Mutations in a minibinder directed at a Colwellia Sel1 repeat protein

The target was a Sel1 repeat family protein from an unclassified Colwellia, possibly a single domain of it. The site was a surface of helices and loops bearing aromatic, aliphatic and polar side chains.

Target sequence: MQIKQVIIITIISSFLLSCKSTGSIRKSTNSLEVKEVTGITQYKKGNYKKAFYLLKEPAAWGYKGSQYVLAYMFLKGQYVEQSILLGMGWLGVAKEANVKEWNEEYKSFYSYATVQQKQNIDEIVNEYVKKYGLKSQHVTCQKSINTSSNRVDVKCHKYEGLSTLYEVDMVE

Starting minibinder, 67 residues: QDAESLTKFYLHLLPFVDNPEEARRLLVAFQKNVPKDSPGYKENFERFKAAFAENPERIRAYSRARR

Here is the predicted structure of the unmutated complex.
Amino acid sequence: MQIKQVIIITIISSFLLSCKSTGSIRKSTNSLEVKEVTGITQYKKGNYKKAFYLLKEPAAWGYKGSQYVLAYMFLKGQYVEQSILLGMGWLGVAKEANVKEWNEEYKSFYSYATVQQKQNIDEIVNEYVKKYGLKSQHVTCQKSINTSSNRVDVKCHKYEGLSTLYEVDMVE
Amino acid sequence: QDAESLTKFYLHLLPFVDNPEEARRLLVAFQKNVPKDSPGYKENFERFKAAFAENPERIRAYSRARR
Repeated sequence: MQIKQVIIITIISSFLLSCKSTGSIRKSTNSLEVKEVTGITQYKKGNYKKAFYLLKEPAAWGYKGSQYVLAYMFLKGQYVEQSILLGMGWLGVAKEANVKEWNEEYKSFYSYATVQQKQNIDEIVNEYVKKYGLKSQHVTCQKSINTSSNRVDVKCHKYEGLSTLYEVDMVE
Repeated sequence: QDAESLTKFYLHLLPFVDNPEEARRLLVAFQKNVPKDSPGYKENFERFKAAFAENPERIRAYSRARR
């Protein structure tokens, strides 16, 4: 998209030629966090069209909660045309966060795939990790023990860095 | 492509069905993507219909939460 290309070019040029790039980095991070929280809220309400448009950009920027919800939107066909392949791609990159339940869900769905389907899933997961994963999008995830529940909580943070915003695949 | 594998995948999605619109879309996706001449098609289709009828509590809870 032209706006995304302008943002990328402006960031690169500003770092090389200008000292006035700091504001755009803060706006981008804050707005992505708001989009994710709001998008997940809309998803829980069943407002799938609004949820998708709020979540697709944070998912592309490496936000794991957004990637997880997008996975199920494709697996179930919520607003988007149903796609096992795209859903498994998003679930595969989301599982980089090492949330136990997400890993178990991935393994379960994967176990029903044929050999050829597993190869196709592995290929798109590898692609999605390269485009939207922890390393390429400068995201780190940490585990902590929730003393109230004895469960392991996972918290992920995105930090500043040069990265590319890729479009989200659709069926067709 | 494998009709049995695809059927198992759709049946595995049943625990994640949360509302009637989602149930309808998943049923349509099953009908579109699983060949009608596949082994056990009728039985699996009835399993889908029964599963949707079995989850009215999710549907009611979901509708109230949207208010």

All structures and effects on binding were computed, not measured. Each variant was made from the template, the best design up to that point, which was initially the starting minibinder.

1. The first variant combined S5D, L13F, F16M and Y62F. In binder helix 1, Ser5 had hydrogen-bonded to target Gln117 and the Tyr112 backbone, Leu13 had touched target Leu75 and Phe109, and Phe16 had lain against target Tyr72, Glu105 and Phe109. Tyr62, in helix 3, had no steady partner. With these mutations, predicted binding weakened, and the template was kept. No reliable pose emerged, so the responsible mutation could not be identified.

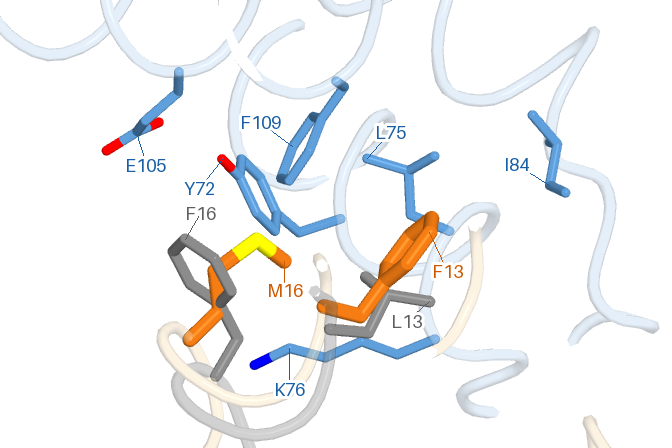
F16M and L13F near target Tyr72, Leu75 and Phe109, with old side chains gray, new ones orange and target residues blue. In every panel, a dashed line is a polar contact in that particular model; the text counts only contacts that most of the models share.

2. H12N and E22D shortened two binder side chains. His12 had hydrogen-bonded to target Ser108 and touched Phe109 and Tyr112, while Glu22, in helix 2, had formed a salt bridge with target Lys76 and a hydrogen bond to Gln78. After both mutations, predicted affinity was higher, and this variant became the template. Asn12 hydrogen-bonded to target Tyr112, and Asp22 kept both partners while adding a bond to target Tyr48. Binder Arg25 also reached that tyrosine, although binder Asp18 lost its bridge to target Lys76. The shorter carboxylate may have fitted this polar patch better, but neither mutation was tested alone.

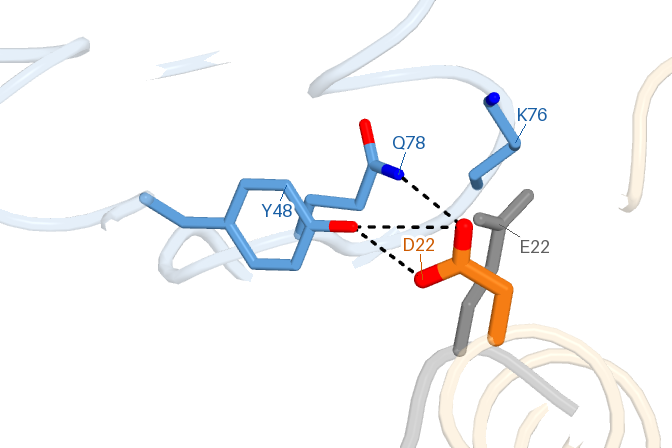
E22D beside target Tyr48, Lys76 and Gln78.

3. F9W, D22R and A29L were made together. Binder Phe9 had rested on target Ile84, Phe109, Tyr112 and Ala113, Asp22 had paired with target Lys76, and Ala29 had touched target Gln82. Should these mutations be adopted, the model indicated, the target would be held far more weakly, so they were dropped. The binder could not be placed reliably. Arginine plausibly repelled target Lys76, and the other enlarged side chains may have crowded the interface.

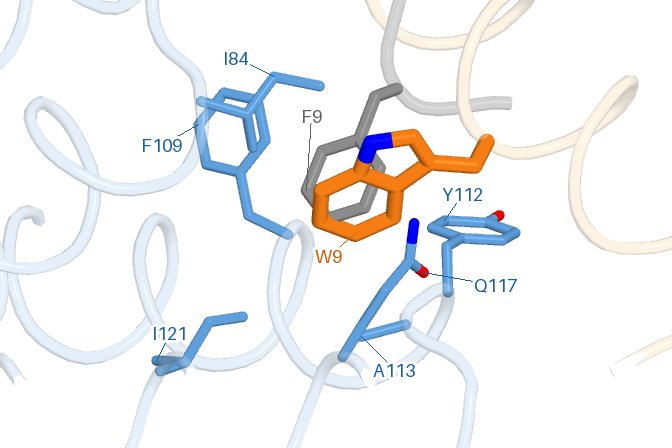
F9W among target Ile84, Phe109, Tyr112 and Ala113.

4. The next variant carried N12G, D22L and L26E. Binder Asn12 had bonded to target Tyr112, and binder Asp22 and Leu26 had both engaged target Lys76. With these mutations, modelled binding weakened sharply, and the template stood. No dependable pose was obtained. Leucine cannot reproduce a carboxylate's polar bonds, and glycine tends to destabilize helices, so either could have contributed.

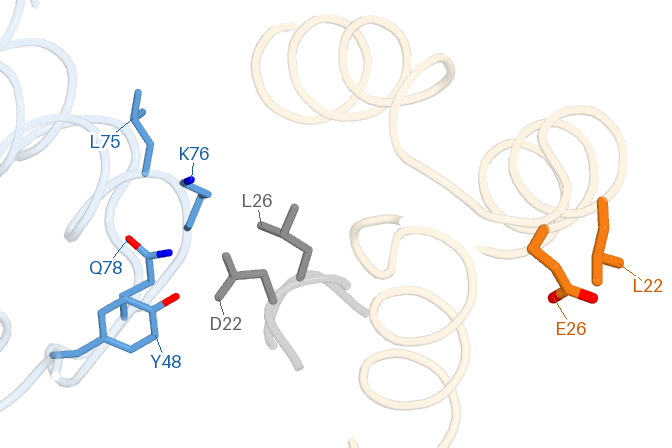
D22L and L26E, overlaid on the template's pose, near target Tyr48, Lys76 and Gln78.

5. N12M, F16W, D22R and A29E spanned helices 1 and 2. Binder Asn12 had met target Tyr112, Phe16 the target's Tyr72 and Phe109 rings, Asp22 the patch around target Lys76, and Ala29 target Gln82. After these mutations, computed affinity was far lower, and none was retained. The pose was uncertain. All three variants that removed the acid at position 22 fared very poorly, suggesting that it mattered, although each carried other mutations.

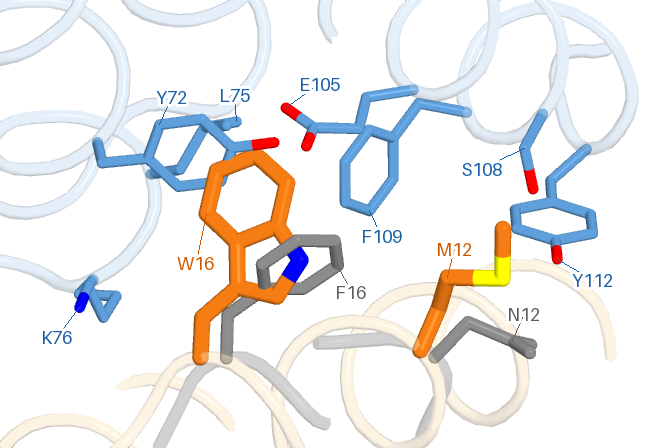
F16W and N12M, overlaid on the template's pose, near target Tyr72, Phe109 and Tyr112.

6. A29H alone replaced the helix 2 alanine that lay against target Gln82. Were it adopted, the target was predicted to be held more weakly, so alanine stayed. His29 still touched target Gln82, but binder Arg25, one turn away, lost contact with target Tyr48. The bulkier ring may have disturbed the seating of helix 2.

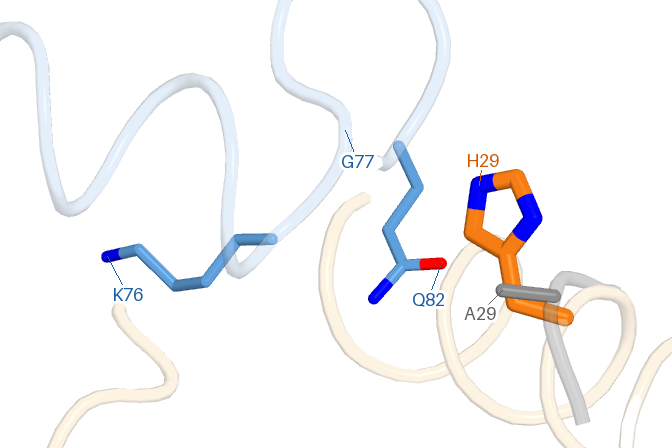
A29H beside target Lys76, Gly77 and Gln82.

7. D2E lengthened the acidic residue at the start of helix 1, which had rested against target Thr114. With D2E, predicted binding improved, and the mutation entered the template. Glu2 only grazed target Thr114 and Gln117, so the contacts did not explain the gain.

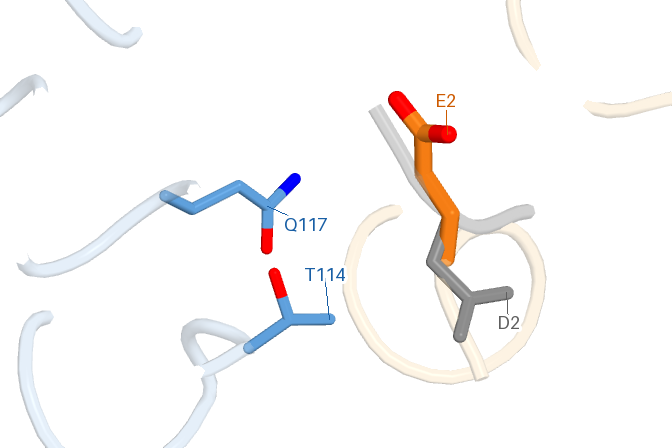
D2E near target Thr114 and Gln117.

8. K8N was paired with F52G. Binder Lys8 had lain along target Tyr112, whereas Phe52, in helix 3, had made no persistent target contact. After the pair, modelled affinity was higher, and both were carried forward. Asn8 stayed on target Tyr112, but the pose shifted: binder Tyr10 left target Gln82 for Ile84, and binder Leu26 parted from target Lys76. The gain may have come from this repositioning, which could not be assigned to either mutation.

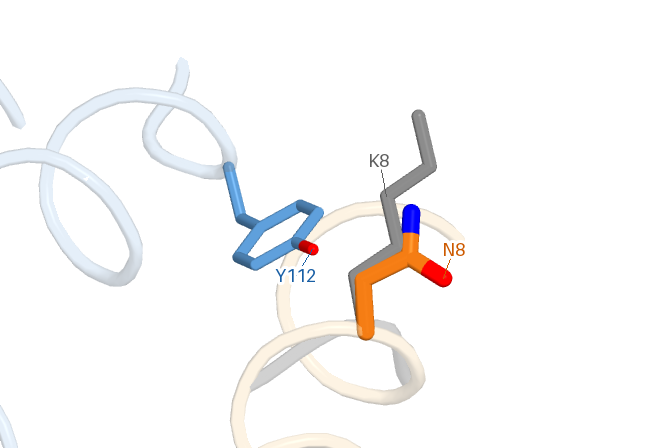
K8N against target Tyr112.

9. Y10F, V17A and R66M followed. Binder Tyr10 had touched target Ile84, while loop residue Val17 and helix 3 residue Arg66 had lacked steady partners. Should all three be adopted, the prediction ran, the target would be held more tightly, and they joined the template. Phe10 remained on target Ile84, where a hydroxyl was presumably unnecessary, and Met66 reached target Tyr68. Binder Phe9 exchanged target Ala113 for Leu75, and binder Leu26 regained target Lys76. Added nonpolar contact may have outweighed the hydrogen bonds lost to target Gln117 and Tyr112.

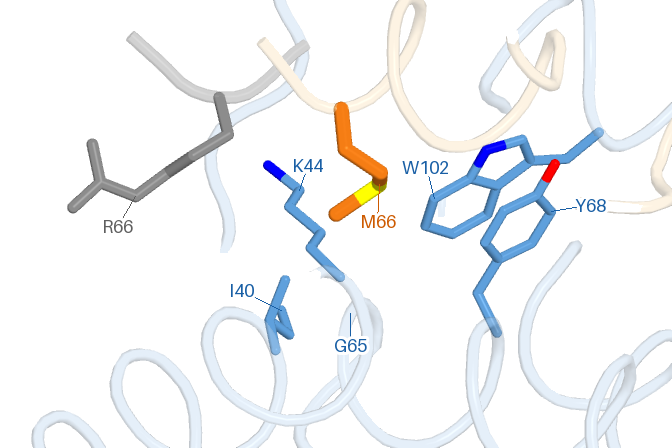
R66M near target Lys44, Tyr68 and Trp102, with the earlier binder overlaid on the new pose.

10. F16V and D18W altered the end of helix 1 and the adjoining loop. Binder Phe16 had covered target Tyr72, Glu105 and Phe109, and Asp18 had again bridged to target Lys76 in this template. With these mutations, computed binding weakened greatly, and both were discarded. The Val16 side chain reached only target Tyr72, and Trp18 found no stable partner. Reduced packing and the missing salt bridge probably shared responsibility.

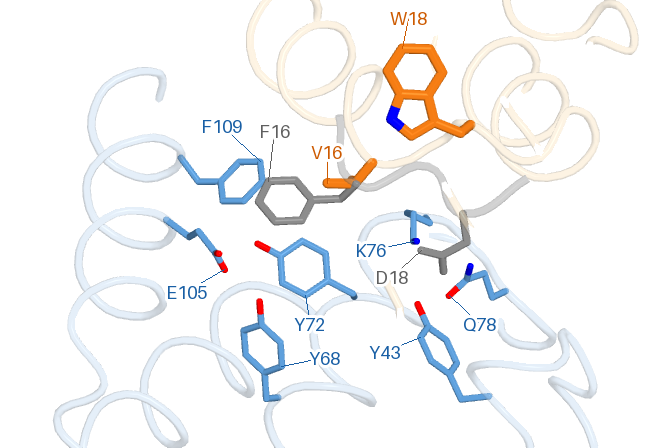
F16V and D18W near target Tyr72, Lys76, Glu105 and Phe109.

11. This variant comprised N12I, L26S, Y62N and A65S. Binder Asn12 had contacted target Tyr112 and Leu26 target Lys76, while binder Tyr62 and Ala65 had brushed target Tyr43 and Arg151, respectively. After these mutations, expected affinity was lower, and the template was unchanged. In a shifted pose, Ile12 touched target Phe109 and Tyr112, Ser26 skimmed target Gln82, and Ser65 hydrogen-bonded to target Lys76. Other hydrogen bonds appeared, but binder Asp22 lost its salt bridge, and binder Phe10 and Leu13 lost packing. The new bonds apparently did not compensate.

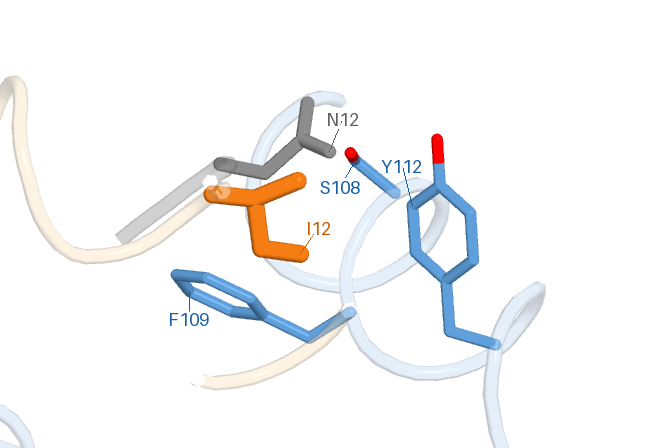
N12I beside target Ser108, Phe109 and Tyr112.

12. F16H came with A23L, N55L and S63D. Binder Phe16 had contacted target Tyr72, Glu105 and Phe109, Ser63 had grazed target Lys44, and binder Ala23 and Asn55 had no lasting partners. Were this set adopted, the target was expected to be held more tightly, and the variant became the template. His16 gave up target Phe109 but kept its other contacts, while the other new residues made no steady ones. A polar ring may have suited the neighborhood of target Glu105. Binder Arg67 also no longer lay near the like-charged target Lys44, a possible benefit, although the same relief had not rescued variant 10.

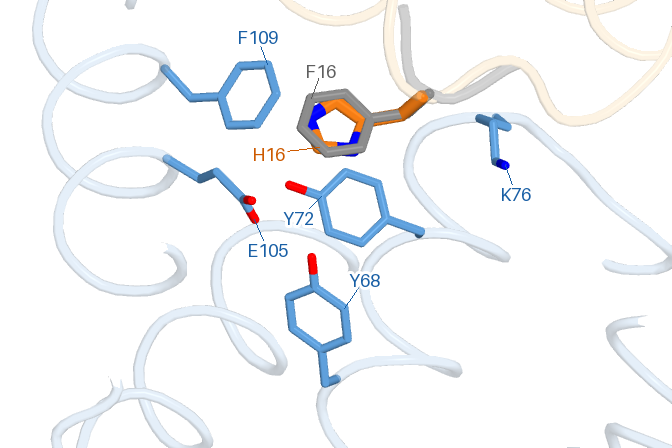
F16H among target Tyr72, Lys76, Glu105 and Phe109.

13. Q1S and L27K changed the binder's first residue and a helix 2 position, neither of which had steadily touched the target. With these mutations, predicted binding weakened, and neither was kept. Ser1 brushed target Thr114, which binder Glu2 no longer packed against. Other helix 1 contacts were both gained and lost, leaving no clear explanation.

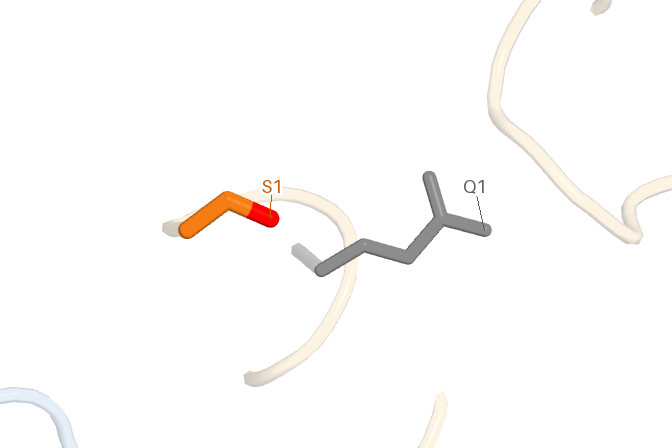
Q1S, with the earlier binder overlaid on the new pose and no target residue near enough to draw.

14. S5G accompanied three reversions, N8K, N12H and H16F. Binder Ser5, Asn8 and Asn12 had all engaged target Tyr112, with Asn12 also reaching target Ser108 and Phe109, and His16 had touched target Tyr72 and Glu105. After these mutations, computed affinity was about the same, and the template was retained. Gly5 and His12 lacked their predecessors' hydrogen bonds, Lys8 stayed on target Tyr112, and Phe16 recovered target Phe109. Either these positions were tolerant or opposing effects cancelled.

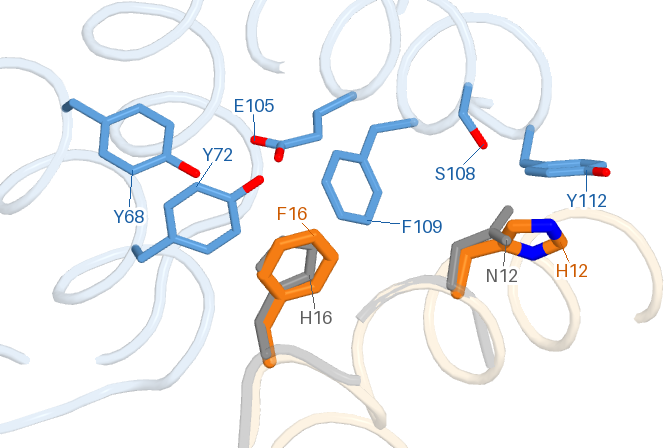
H16F and N12H near target Tyr72, Ser108, Phe109 and Tyr112.

15. L6F, F9L, R25L and M66D involved all three helices. Binder Leu6 had made only glancing contacts, whereas Phe9 had nestled among target Leu75, Ile84, Met88, Phe109 and Tyr112. Arg25 had lain on target Tyr48 and Gln78, and Met66 by then on target Arg151. Should these mutations be adopted, the model indicated, the target would be held far more weakly, so the template remained. Phe6 and Leu9 each packed only against target Ile84, Leu25 kept only target Gln78, and Asp66 had no steady partner. Underfilling the hydrophobic patch at position 9 was a likely cause, though not tested separately.

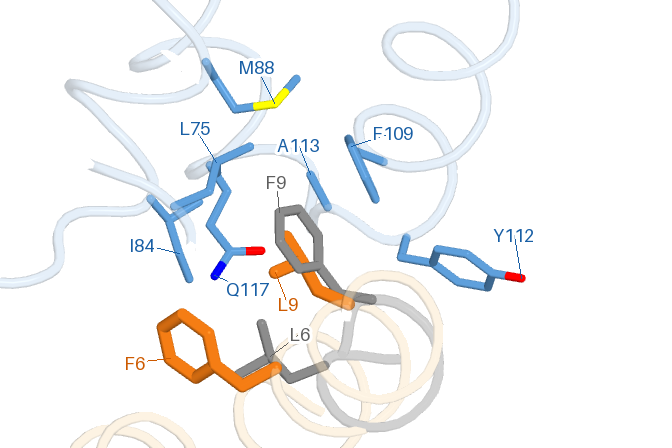
F9L and L6F near target Leu75, Ile84, Met88 and Phe109.

16. H16F was combined with N19V and N33Q. Binder His16 had touched target Tyr72 and Glu105, loop residue Asn19 had hydrogen-bonded to target Tyr48, and Asn33, in helix 2, had bonded to target Gln82 and touched Ile84. With these mutations, modelled binding weakened severely, and they were rejected. No trustworthy pose resulted. Because earlier templates had accommodated Phe16, losing one or both asparagines seemed the likelier cause.

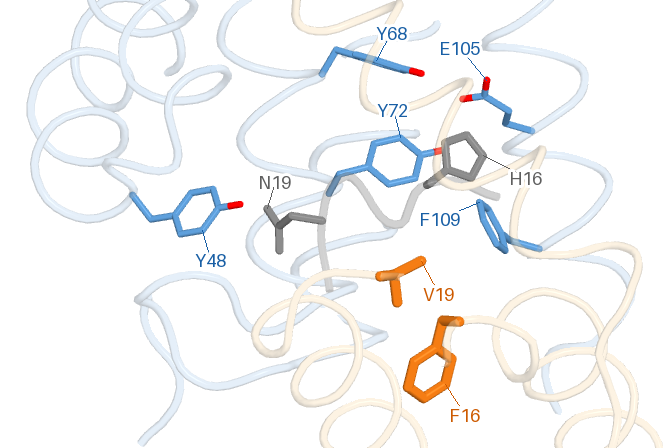
H16F and N19V, overlaid on the template's pose, near target Tyr48, Tyr72 and Glu105.

The best design was variant 12, which carried D2E, K8N, Y10F, H12N, F16H, V17A, E22D, A23L, F52G, N55L, S63D and R66M. Its predicted binding was far better than that of the starting minibinder, and its interface was modelled with confidence.

Final sequence: QEAESLTNFFLNLLPHADNPEDLRRLLVAFQKNVPKDSPGYKENFERFKAAGAELPERIRAYDRAMR

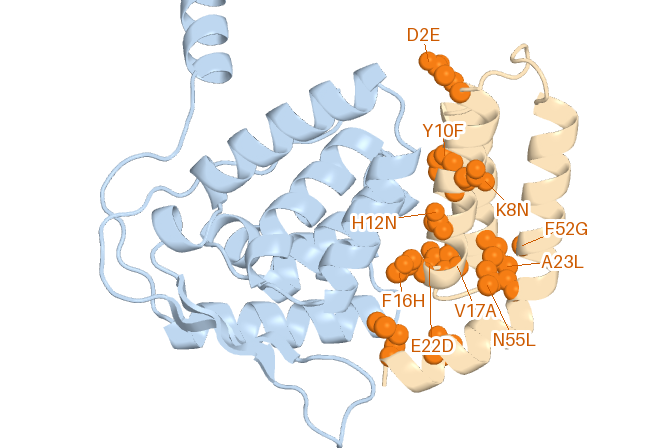
The final complex, with the target pale blue, the binder pale orange and side chains differing from the start as orange spheres.

Overall, the predictions favored a hydrophobic face on binder helix 1, with Phe9 filling the patch around target Leu75, Ile84, Met88 and Phe109, supported by binder Phe10 and Leu13. They also favored histidine or phenylalanine at position 16 against target Tyr72 and Glu105, and glutamate over aspartate at position 2. Positions 8 and 12 accepted more than one polar side chain beside target Tyr112.

In the binder's loop and helix 2, the predictions favored Asp18 and Asp22 around target Lys76, with binder Leu26 alongside. Binder Asn19 and Arg25 met target Tyr48, binder Ala29 and Asn33 met target Gln82, and binder Lys32 paired with target Glu81. Histidine at position 29 was disfavored on its own. Judging less certainly from combined mutations, the predictions also argued against removing the acid at 22, placing aliphatic side chains at 9 or 16, and replacing the asparagines at 19 and 33.